Interviewer: Which residue stands out at this site on the universal stress protein from Pseudomonadota?

Designer: A glutamate on one of the target's strands, where the first and third binding loops of the antibody's light chain converge.

Interviewer: The target sequence is: MYGNILIANDGSDGAAKALAVALKLAHRLKAKLAMISVEEMPRMPATIDEVVEDRLDEDQRYQKVIAQAQFQAKAAQVKLETHVVAGHAVPCIIDFIERGGFDLLVIGYMGHSALYNRLIGSTTDRLVELAPCHVLVVK

The starting antibody Fv is: VH: QVQLVQSGAEVKKPGASVKVSCKAFGYTFTNYEIHWVRQAPGQGLEWVGWINPQDGDTNYAQKFQGRVTMTRDTSISTAYMELSRLRSDDTAVYYCARNNFRVPALDIWGQGTMVTVSS VL: DIQMTQSPSSVSASVGDRVTIACRASESVLLSLNWYQQRPGKAPQLLIYAADTLASGVPSRFSGSGSGTDFTLTINSLQPEDFATYYCQQSNDDAFTFGGGTKLEIK

How should we read the comparisons?

Designer: Every structure and binding outcome here is computed, and none is measured. Numbering is sequential along each chain, and residues marked heavy or light belong to the antibody.

Interviewer: The first mutant has threonine in place of heavy Phe101, which rests against target Tyr62, Gln63 and Ile66, and asparagine in place of light Leu30, which touches target Asn4, Lys32, Glu81 and Phe102. What happens?

Designer: It ranks far lower than the start, with no reliable bound arrangement. Losing hydrophobic surface is a plausible cause, but neither mutation can be singled out.

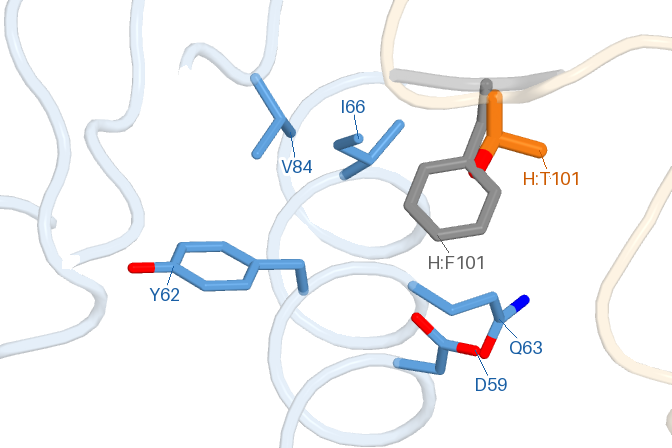
Threonine (orange) in place of heavy Phe101 (gray), with target Tyr62, Gln63 and Ile66 in blue. Dashes in these pictures mark polar contacts in a single prediction; only those that persist from model to model count as bonds in the text.

Interviewer: What about aspartate in place of light Leu30, alone among those same neighbours?

Designer: Predicted binding is much weaker, and the antibody's placement is uncertain. A negative charge probably sits badly between target Phe102 and the acidic Glu81.

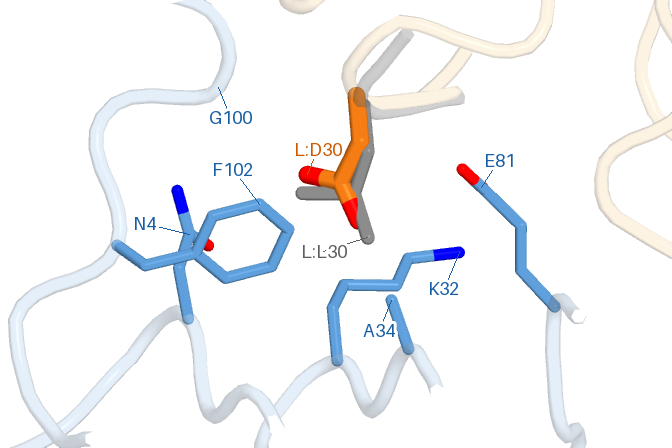
Aspartate in place of light Leu30, near target Lys32, Glu81 and Phe102.

Interviewer: Light Ser32 hydrogen-bonds to target Glu81 and His83. How does asparagine fare in its place?

Designer: It ranks far lower, without a dependable structure to inspect. Serine lies close against the target's strand, so a larger side chain may not fit.

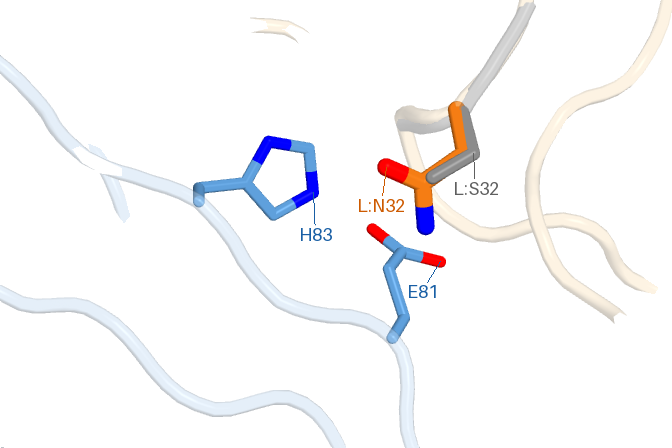
Asparagine in place of light Ser32, beside target Glu81 and His83.

Interviewer: And histidine in place of light Leu30, against target Glu81 and Phe102?

Designer: Expected binding weakens sharply, and the new contacts are unclear. Taken with aspartate, this suggests that the patch prefers leucine's nonpolar character and shape.

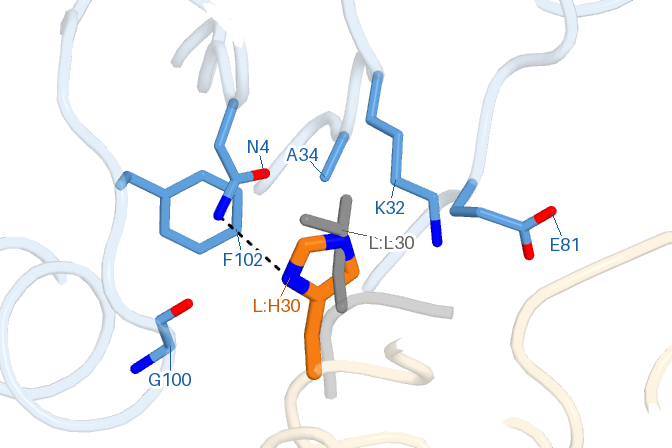
Histidine in place of light Leu30, among target Asn4, Lys32, Glu81 and Phe102.

Interviewer: Heavy Arg102 forms salt bridges with target Glu39 and Asp59, and a backbone hydrogen bond with Val84. Suppose lysine takes its place, alongside aspartate in place of light Leu30?

Designer: That mutant ranks far lower and has no convincing bound position. The aspartate is damaging enough alone, so this says little about lysine.

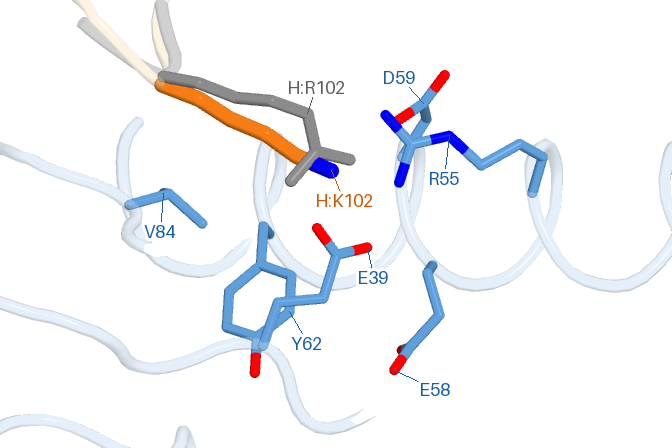
Lysine in place of heavy Arg102, near target Glu39, Asp59 and Val84.

Interviewer: In the second light-chain loop, Asp52 forms a salt bridge with target Arg99. What does glutamine do in its place?

Designer: Predicted binding is much stronger, and this mutant becomes the current lead. Glutamine lies against Arg99. Elsewhere, heavy Phe101 gains contact with target Asp59 and light Asn92 hydrogen-bonds to target Lys32, while light Ser32 loses its bond to target His83. Perhaps the salt bridge fails to repay the cost of stripping water from aspartate, though the wider shifts may also contribute.

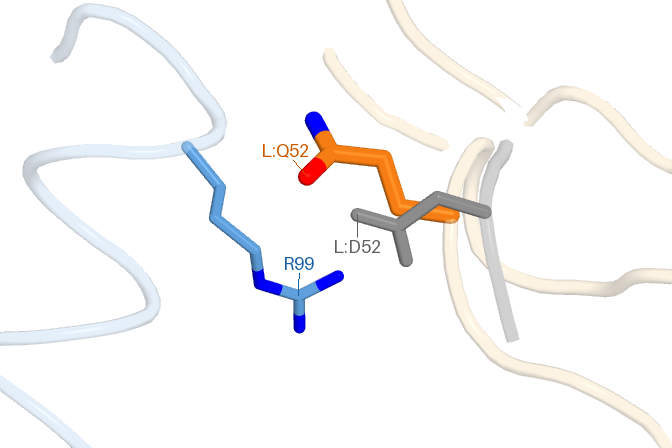
Glutamine in place of light Asp52, beside target Arg99.

Interviewer: Heavy Phe101 now lies along the target's helix from Asp59 to Ile66. What if lysine replaces it?

Designer: The ranking is essentially unchanged, so the current lead keeps phenylalanine. Lysine only grazes target Ile66 and Thr82, and heavy Tyr32 loses its hydrogen bond to target Asp59. However, light Leu30 and Leu31 gain contacts, and heavy Arg102 is no longer near the like charge of target Arg55. These changes may offset the missing ring.

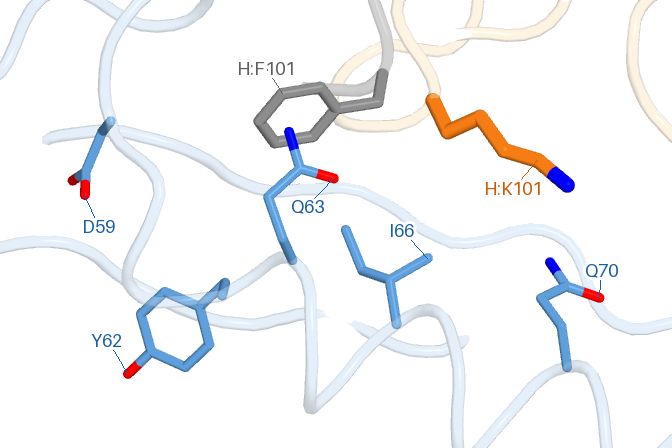
Lysine in place of heavy Phe101, with target Asp59, Tyr62, Gln63 and Ile66.

Interviewer: How about methionine in place of light Ser32, which still bonds to target Glu81?

Designer: It falls far below the current lead, with no trustworthy placement. Methionine lacks the hydroxyl and probably needs too much room.

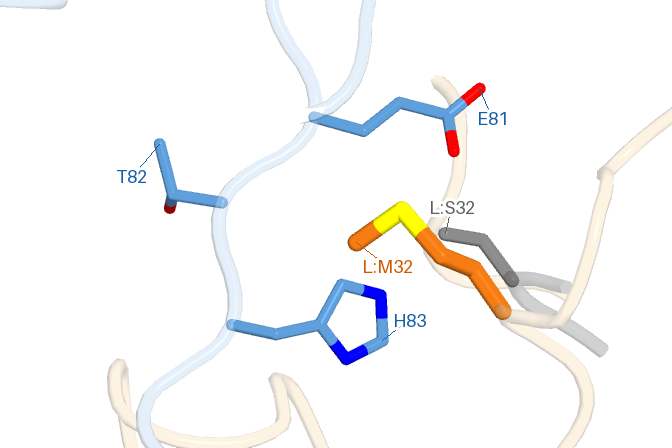
Methionine in place of light Ser32, near target Glu81, Thr82 and His83.

Interviewer: What follows from threonine in place of heavy Arg102, the partner of target Glu39 and Asp59?

Designer: Much weaker predicted binding, and an unsettled complex. A short, neutral side chain presumably cannot stand in for a positive charge between those acids.

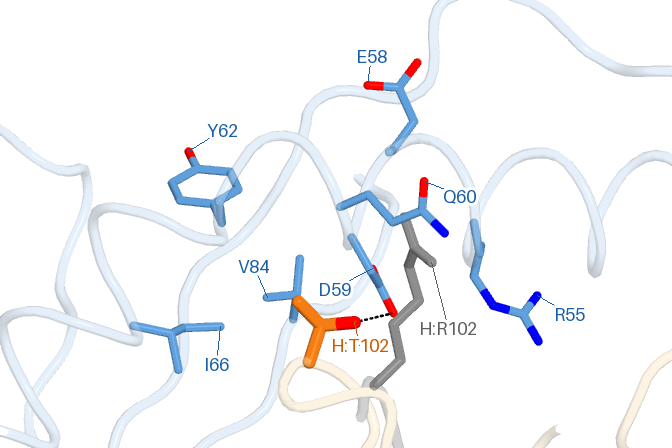
Threonine in place of heavy Arg102, with target Arg55, Asp59 and Val84.

Interviewer: Take valine in place of heavy Phe101, on the target's helix, with alanine in place of light Gln52, against target Arg99. Where does that rank?

Designer: Lower. Valine retains only target Ile66, alanine scarcely reaches Arg99, and heavy Tyr32 loses its bond to target Asp59. Reduced packing is the likely cause, although each mutation's share is unknown.

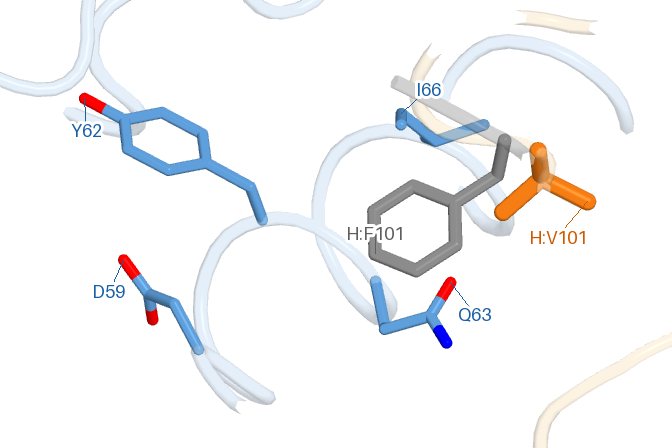
Valine in place of heavy Phe101, beside target Tyr62, Gln63 and Ile66.

Interviewer: Light Ser28 touches target Lys32 and makes a backbone hydrogen bond with it. What about glutamine in its place?

Designer: Modelled binding is weaker. Glutamine keeps those contacts and adds a hydrogen bond to target Asn4, but light Asn92 loses its bond to target Lys32. The new bond may not cover that loss and the cost of immobilising a longer side chain.

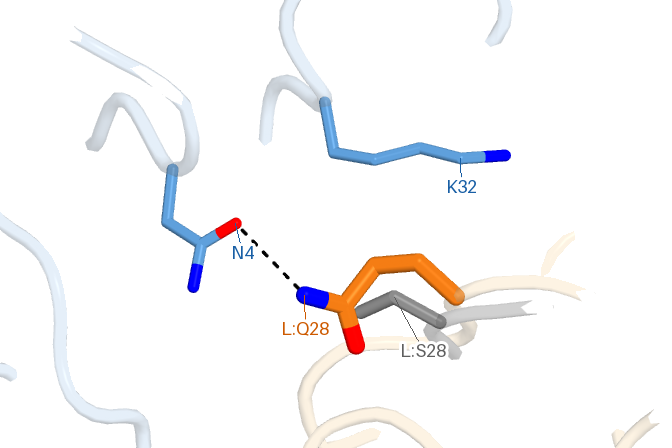
Glutamine in place of light Ser28, with target Asn4 and Lys32.

Interviewer: And proline in place of heavy Arg102, whose backbone pairs with target Val84?

Designer: The mutant ranks far lower, and its contacts cannot be read reliably. Proline removes both the charge and the backbone amide hydrogen, which could disrupt that pairing along with the salt bridges.

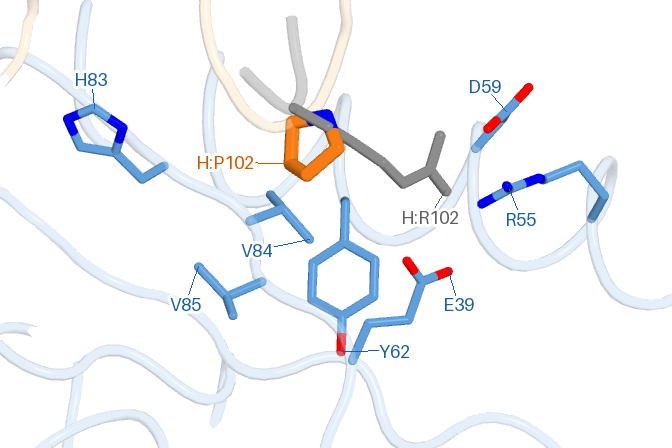
Proline in place of heavy Arg102, near target Glu39, Asp59 and Val84.

Interviewer: Consider lysine in place of heavy Arg102, at those same acids, with isoleucine in place of heavy Val103, whose backbone bonds to target His83. How does it compare?

Designer: It ranks higher, so both mutations join light Gln52 in the current lead. Lysine preserves the salt bridges and backbone pairing, still close to target Arg55, and isoleucine keeps the His83 bond. Light Ala50 loses its backbone bond to target Arg99. These contacts do not explain the gain, and neither mutation can take sole credit.

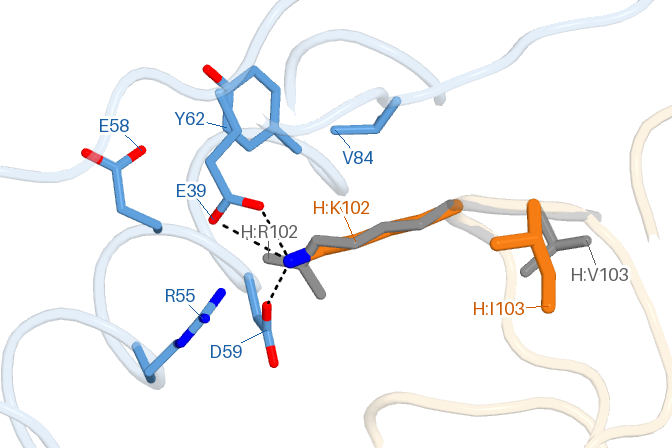
Lysine in place of heavy Arg102 and isoleucine in place of heavy Val103, with target Glu39, Asp59 and Val84.

Interviewer: On that background, what does lysine do in place of light Ser32, the hydrogen-bond partner of target Glu81?

Designer: Predicted binding drops steeply, leaving no clear bound geometry. Although its charge complements glutamate, lysine is probably too long for the space.

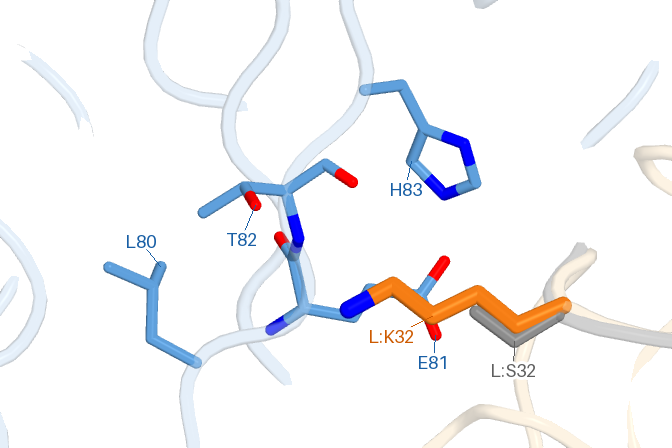
Lysine in place of light Ser32, beside target Glu81 and His83.

Interviewer: Heavy Asn31 touches target Gln63 and bonds to it through the backbone. What happens with aspartate in its place, plus aspartate in place of light Ser32, beside target Glu81?

Designer: The pair ranks far lower, with the interface unresolved. Repulsion from Glu81 is plausible, and light Ser32 is sensitive to replacement, but the heavy-chain mutation could contribute too.

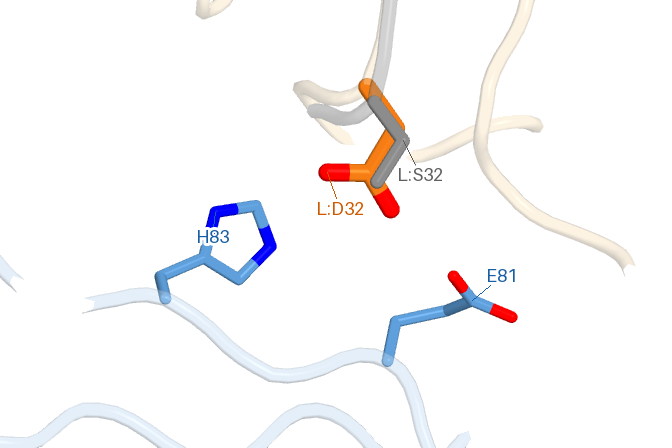
Aspartate in place of light Ser32, near target Glu81 and His83.

Interviewer: And arginine in place of light Ser32, facing that same glutamate?

Designer: Computed binding is far weaker, and no reliable arrangement emerges. Neutral and charged replacements alike fare poorly here, and all are larger than serine, which points to crowding.

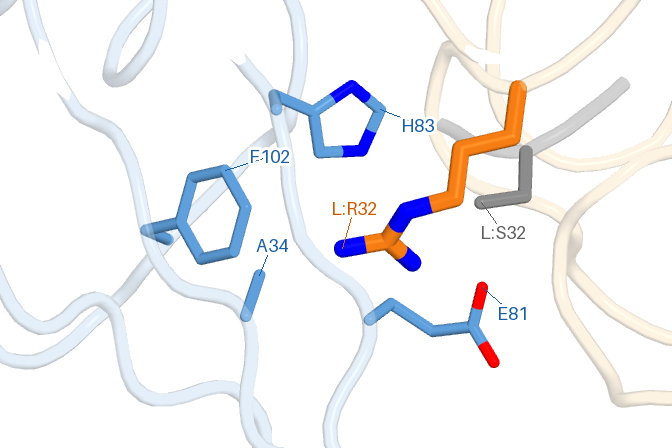
Arginine in place of light Ser32, among target Ala34, Glu81, His83 and Phe102.

Interviewer: Which design ranks highest overall?

Designer: The one with glutamine in place of light Asp52, lysine in place of heavy Arg102 and isoleucine in place of heavy Val103. It ranks far above the start, with moderate confidence in its predicted interface.

Its sequence is: VH: QVQLVQSGAEVKKPGASVKVSCKAFGYTFTNYEIHWVRQAPGQGLEWVGWINPQDGDTNYAQKFQGRVTMTRDTSISTAYMELSRLRSDDTAVYYCARNNFKIPALDIWGQGTMVTVSS VL: DIQMTQSPSSVSASVGDRVTIACRASESVLLSLNWYQQRPGKAPQLLIYAAQTLASGVPSRFSGSGSGTDFTLTINSLQPEDFATYYCQQSNDDAFTFGGGTKLEIK

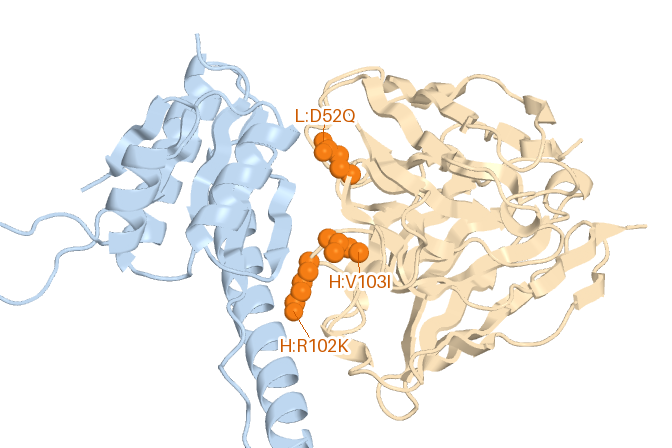
The final complex, with the target pale blue, the antibody pale orange and the side chains that differ from the start as orange spheres.

Interviewer: So what does this target want from a binder?

Designer: Along the target's strands, the predictions favour a nonpolar leucine at light position 30, against target Phe102, and a small serine at light position 32, bonding to target Glu81. Heavy position 102 suits a long, positive side chain that reaches target Glu39 and Asp59 while its backbone pairs with Val84. Lysine there, with isoleucine next to it, ranks best. Beside target Arg99, neutral glutamine is preferred to aspartate at light position 52. Heavy Phe101 covers the helix, though lysine there ranks about equally.

The predictions disfavour polar or acidic replacements for light Leu30, extra bulk at light Ser32, glutamine in place of light Ser28, and threonine or proline at heavy position 102. They also favour judging each hydrogen bond or salt bridge by how the whole interface fits around it.